Side-chain changes in a minibinder against Cas2

The target was the CRISPR-associated endoribonuclease Cas2 from Cyanobacteriota.

Target sequence: MLVLITYDIPDNKRRTKLATFLEGYGRRVQKSVFECFLTQAEMQELHRRIQRRVNPDEDNVRFYWLTPQSVAKSLAIGSDPPTPPPNVYII

Starting binder sequence: QVILNNNSPRALETFKALERGEVLSESDKDILRALLHLQLYRIREREPAAMVRRARRVFRRVYRRMRAQ

The two are predicted to dock like this:
Amino acid sequence: MLVLITYDIPDNKRRTKLATFLEGYGRRVQKSVFECFLTQAEMQELHRRIQRRVNPDEDNVRFYWLTPQSVAKSLAIGSDPPTPPPNVYII
Amino acid sequence: QVILNNNSPRALETFKALERGEVLSESDKDILRALLHLQLYRIREREPAAMVRRARRVFRRVYRRMRAQ
Repeated sequence: MLVLITYDIPDNKRRTKLATFLEGYGRRVQKSVFECFLTQAEMQELHRRIQRRVNPDEDNVRFYWLTPQSVAKSLAIGSDPPTPPPNVYII
Repeated sequence: QVILNNNSPRALETFKALERGEVLSESDKDILRALLHLQLYRIREREPAAMVRRARRVFRRVYRRMRAQ
């Protein structure tokens, strides 16, 4: 499933560190918006890890869970619509 | 053989840069640590114990290379 993660973090250092961290989980599609193809268990673990990286008094992070049907109907302008990435890389 | 699930094109490119011998920034290393954490979690949930052990050996080698820089 696709998890859409959006955030509003005033502190530049915290915001940059969170964005860098999220690059390991998904695709940055806007300055503060990531598309992460995750399972429910993976999203729950990511939520826990993000809680450690933000200040809840100042920061806002939202997680939207999209079904495959919703993803397939999604549209985009100026970029590709959400597409699951190739899932396999053998080393 | 170790399987990496490529949810993050940038994280995969950063991994390939390390394999080519490029020196990574601390931000790039943070990206790789996040990728490897996610991939090991997936392997533990989906693969036999032999594959999990192999993945840990490969990932430990990657962590050592990042620290050596």

Every structure and binding outcome described here came from prediction, and none was measured.

The first design carried H37->R and was predicted to bind about as tightly as the starting binder. H37, in the binder's second helix, had rested against the target's R49 and hydrogen-bonded to it. Arginine kept the packing but lost the bond and brought like charges together. New contacts elsewhere, including a hydrogen bond from binder S27 to target T20, may have offset that cost. The starting binder remained the baseline.

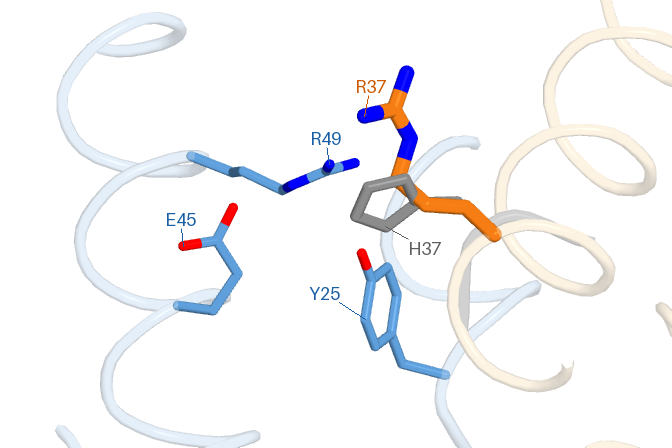
The H37->R change near target Y25, E45 and R49, with the old side chain in gray, the new one in orange and the target's residues in blue. Here and below, any dashes link polar atoms that lie close in one sampled model; the text counts only contacts that most of the models share.

When L35->N was put into the binder, predicted affinity rose sharply. The leucine, also in the second helix, had only grazed the target's G24, whereas asparagine settled against it and hydrogen-bonded to its backbone. Glycine offers no side chain for a leucine to grip but leaves its main chain accessible, so a short amide probably made the better partner. Elsewhere, binder N6 exchanged a backbone bond with target P86 for a hydrogen bond to N87. This design became the baseline.

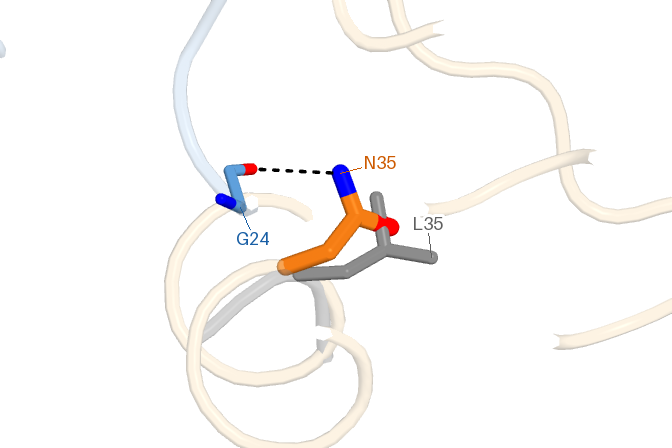
The L35->N change beside target G24.

With F15->W, the modelled interaction was essentially unaffected. Neither ring at this position in the first helix made a lasting contact with the target, so the added bulk apparently had nothing to engage. The hydrogen bonds from binder N6 and S27 to target N87 and T20 disappeared without evident cost. The change was not kept.

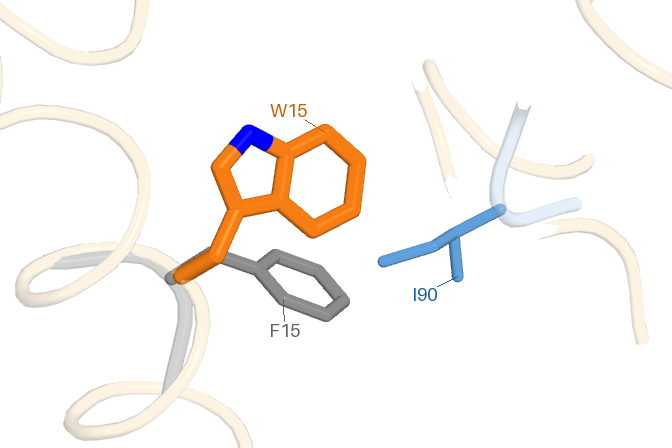
The F15->W change, shown with target I90.

Given N5->Y/N7->M, binding was expected to improve. Both positions lay in the loop before the first helix. N5 had only brushed the target, while N7 had paired with the backbone of target R27 and lain against C36 and F37. The new side chains met the target's C-terminal tail instead, Y5 against V88 and M7 against Y89. Binder K16 and E19 also reached target Y89, although binder H37 lost its bond to R49. The less polar loop plausibly suited this largely hydrophobic tail, but neither change could be credited alone. Both joined N35 in the baseline.

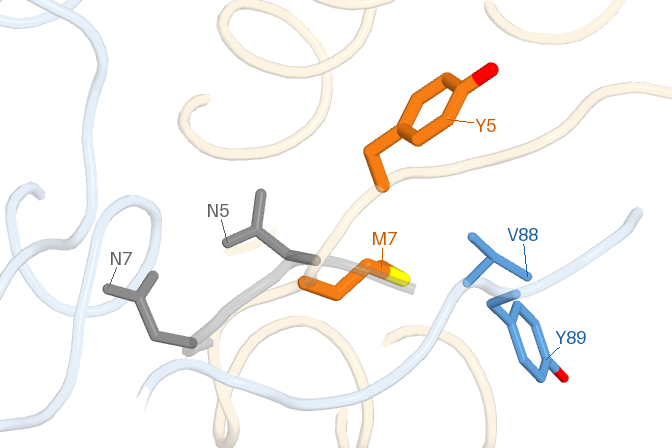
The N5->Y/N7->M changes with target V88 and Y89, the old binder laid onto the new pose.

The predicted effect of F15->P/N35->L was much weaker binding. In this baseline F15 lay against target Y89 and I91, and proline gave up that contact while placing a poor helix former in the first helix. Leucine at 35 removed the hydrogen bond to target G24, and binder S8 lost its bond to the neighbouring backbone of E23. The result agreed with the earlier benefit of asparagine at 35, though the proline's share could not be separated. Both changes were dropped.

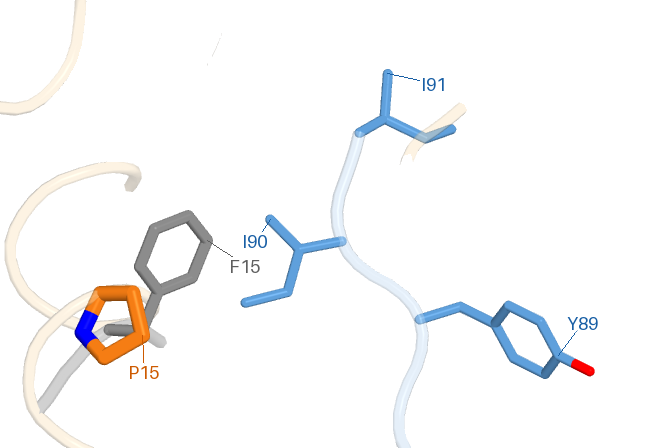
The F15->P change, shown with target Y89, I90 and I91.

The V58->K design was computed to bind about as strongly as the baseline. Valine, in the third helix, had touched the target's last residue, I91, and lysine did the same, with no contacts altered elsewhere. The hydrocarbon stem of lysine can stand in for a small nonpolar side chain when its charged tip reaches water, which may explain the tolerance. V58 was retained.

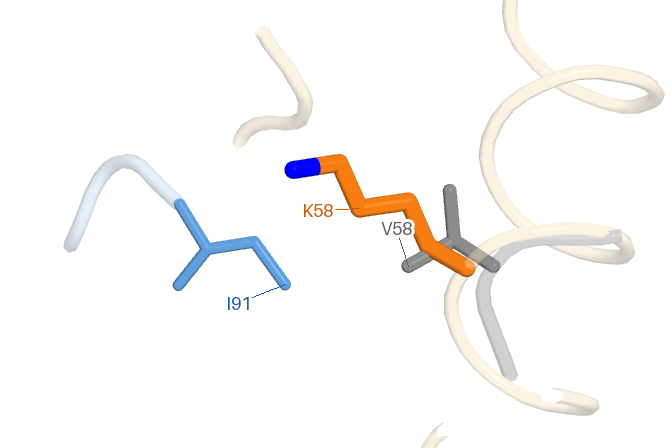
The V58->K change beside target I91.

With M7->E, the binder was predicted to hold the target more loosely. Methionine had lain against target Y89, whereas glutamate sat against P85. Binder N6 lost its hydrogen bond to the backbone of P85, and binder I3 lost contact with target V88. A carboxylate is costly to draw out of water onto a nonpolar surface, and it probably unsettled the loop's fit along the tail. Methionine stayed in the baseline.

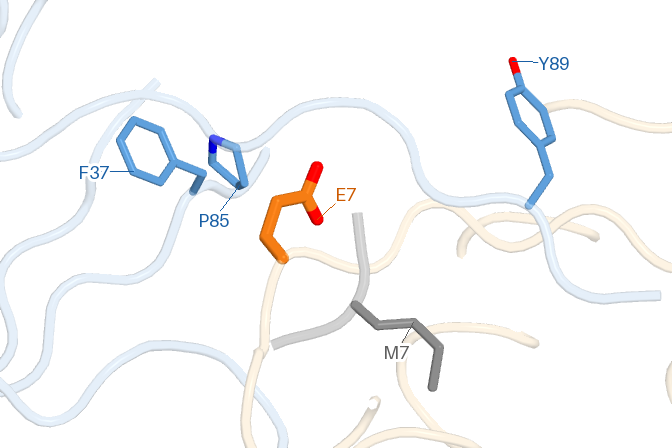
The M7->E change, shown with target F37, P85 and Y89.

When F15->L/S27->R was introduced, predicted affinity held about level. Leucine kept the phenylalanine's contact with target Y89 but no longer reached I91. In the second helix, arginine lay against target T20, which the short serine had scarcely met. Either both changes mattered little or a loss and a gain cancelled, and neither was carried forward.

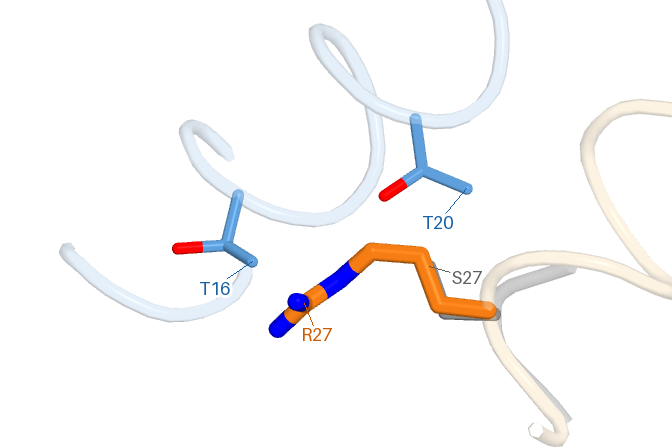
The S27->R change, shown with target T16 and T20.

Under L4->K/F59->V, the modelled interaction was disfavoured. L4 belonged to a short N-terminal strand paired with the target's tail, where it bonded to the backbone of Y89 and laid its side chain against Y89 and I91. Lysine bonded to the backbone of target V88 instead and lost that packing, while binder V2 lost its backbone bond with I91. In the third helix, valine gave up the glancing contact of F59 with I91. Lost nonpolar packing at position 4 was a reasonable explanation, but the smaller residue at 59 could also have loosened the binder's fold. The baseline stood.

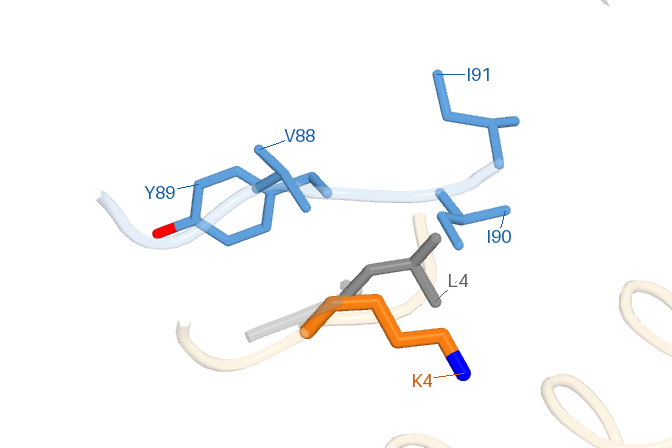
The L4->K change along target V88, Y89, I90 and I91.

Given L4->F/R10->F, binding was expected to be greatly diminished. R10, in the first helix, had formed a salt bridge with target E23, and phenylalanine stayed against that carboxylate without offering it a polar partner. F4 paired with the backbone of target V88 and leaned on I90, as the strand slid by one residue along the tail. An unsatisfied charge on E23 or an awkward fit of the larger ring at 4 might have been responsible, and the paired changes left the question open. Neither was kept.

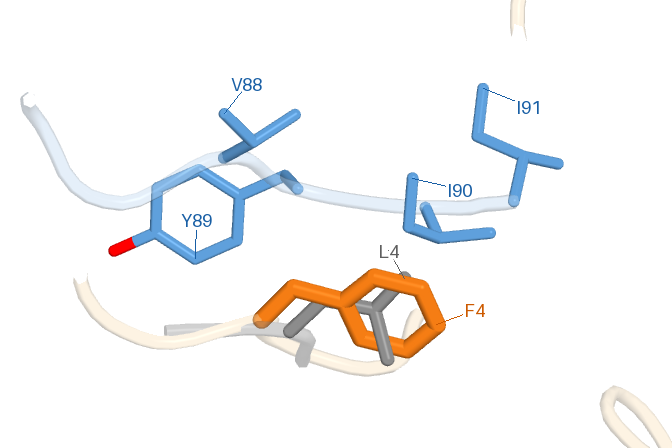
The L4->F change along target V88, Y89, I90 and I91.

The computed effect of I3->D/K16->W was weaker binding. In the strand, I3 had rested on target V88, while aspartate lay against Y89, and the pairing again slid by one residue. In the first helix, K16 had touched target Y89, but tryptophan found no stable contact. Aspartate is a poor strand former and an unlikely match for a hydrophobic tail, although the contact lost at 16 may also have counted. The baseline was unchanged.

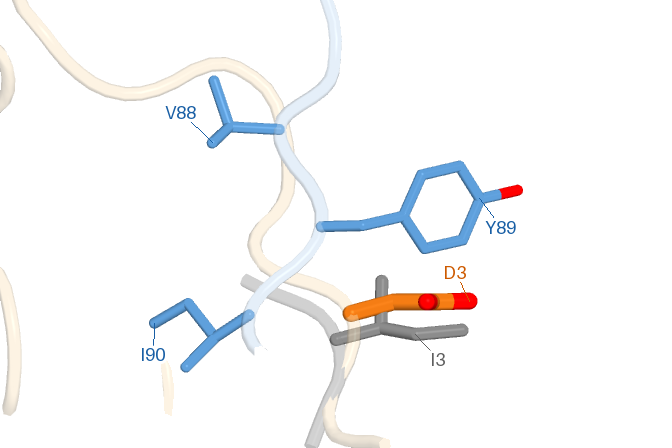
The I3->D change, shown with target V88, Y89 and I90.

The R10->S design was predicted to bind more strongly than the baseline. Serine stayed against target E23 and replaced the salt bridge with a hydrogen bond. A short hydroxyl may have satisfied the carboxylate without the cost of ordering a long, flexible arginine, supplying the polar partner that phenylalanine had lacked. The strand slid here too, with binder V2 pairing with target I90 and binder I3 lying against N87 and Y89. A similar shift had accompanied poorer designs, so it did not by itself explain the outcome. S10 entered the baseline.

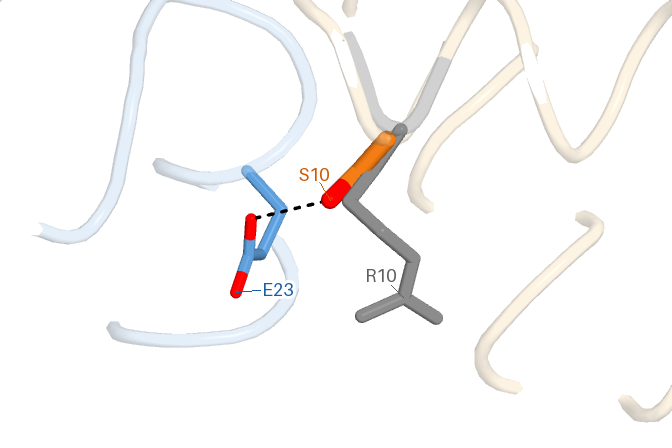
The R10->S change beside target E23.

With S8->H, the binder was predicted to bind far more loosely. S8, in the loop just before the first helix, had hydrogen-bonded to the backbone of target E23 and nestled against G26. Histidine bonded to the backbones of both and spread across target G24, Y25 and G26, while the binder's strand slipped back to its earlier pairing. The richer local contacts did not account for the loss, but the ring may have been too large for so close an approach to the main chain. Serine was retained.

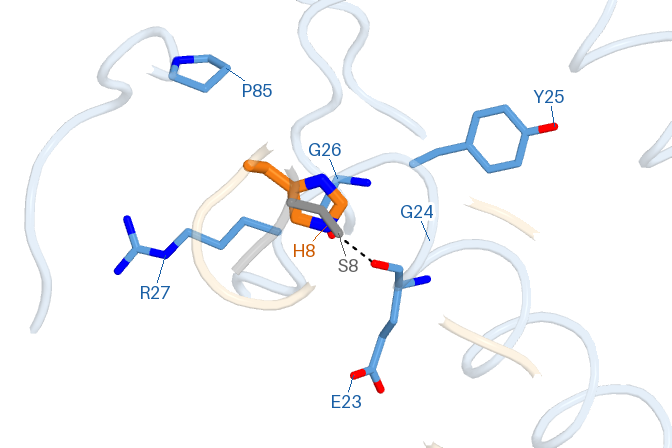
The S8->H change, shown with target E23, G24, Y25, G26, R27 and P85.

When S8->N was put in, predicted affinity fell. Asparagine also bonded to the backbones of target E23 and G26, but binder N6 and H37 lost their hydrogen bonds to target N87 and R49, and binder P9 left target R27. The penalty was smaller than with histidine, which suggested that extra bulk at 8 displaced other parts of the interface in step with its size. S8 again stayed.

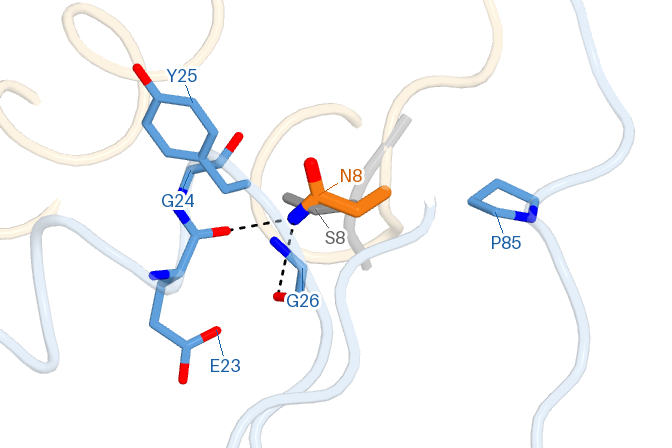
The S8->N change, shown with target E23, G24, Y25, G26 and P85.

Under I3->V/R44->K, the modelled interaction was about the same. Valine, branched and nonpolar like isoleucine and equally at home in a strand, preserved the contacts with target N87 and Y89. Position 44, in the second helix, had no persistent target contact with either basic side chain. These conservative changes were not adopted.

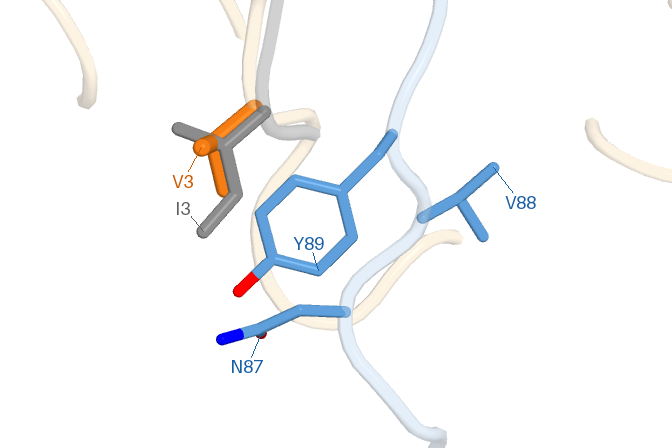
The I3->V change, shown with target N87, V88 and Y89.

Given H37->R, now on the current baseline, binding was expected to be largely unaltered. Arginine once more lay against target R49, trading the histidine's hydrogen bond for a close approach of positive charges, and binder N6 lost its packing against target P85. The contacts did not explain why this cost so little, though water may have screened the charges. Histidine was kept.

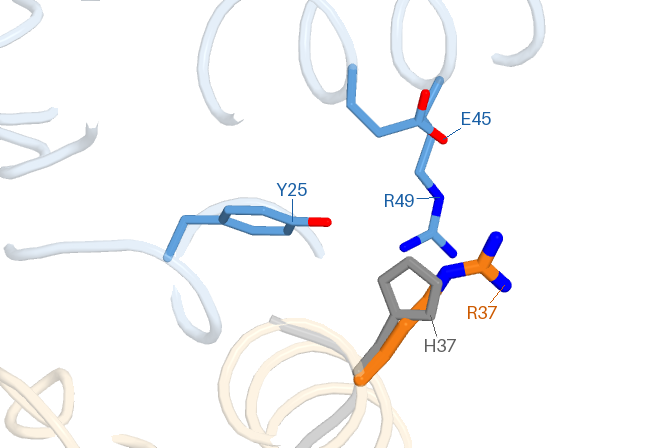
The H37->R change, shown with target Y25, E45 and R49.

The best design overall carried N5->Y/N7->M/R10->S/L35->N. It was predicted to bind far better than the starting binder, with a confidently modelled interface.

Final binder sequence: QVILYNMSPSALETFKALERGEVLSESDKDILRANLHLQLYRIREREPAAMVRRARRVFRRVYRRMRAQ

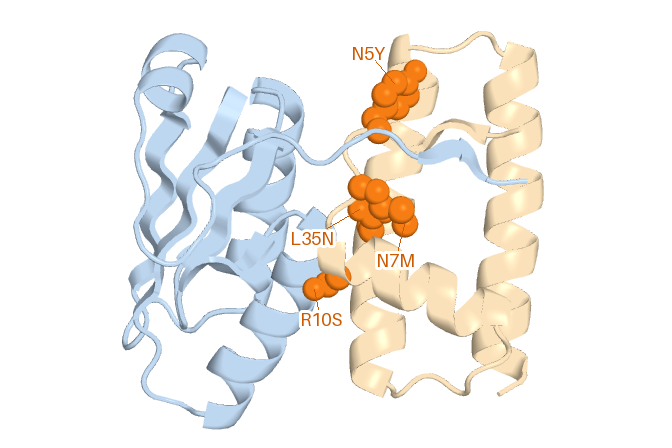
The whole final complex, with the target in pale blue, the binder in pale orange and the side chains that differ from the start as orange spheres.

Taken together, the predictions favoured compact polar side chains against the target's stretch from E23 to G26. On the binder these were asparagine at 35 for the backbone of G24, serine at 8 for the backbone of E23, and serine at 10 for its carboxylate. Each was supported by a single change, with the largest predicted gain at 35. The second helix also set I31, A34 and L38 against target T20, F21 and Y25, respectively, and R42 in a salt bridge with target E42, although those binder positions were never varied.

Along the target's tail, from P85 to I91, the predictions favoured backbone pairing with a nonpolar binder strand at positions 2 to 4, followed by a hydrogen-bonding N6 and by methionine over glutamate at 7. Binder Y5 arrived together with M7, and its own worth remained unknown. The changes tried at binder positions 27, 37, 44 and 58 made little predicted difference, as did tryptophan or leucine at 15. The clearest things to avoid were a side chain larger than serine at 8, leucine at 35 and an acid at 7. On the less certain evidence of paired changes, the predictions also disfavoured charges in the strand, phenylalanine at 4 or 10, and proline at 15.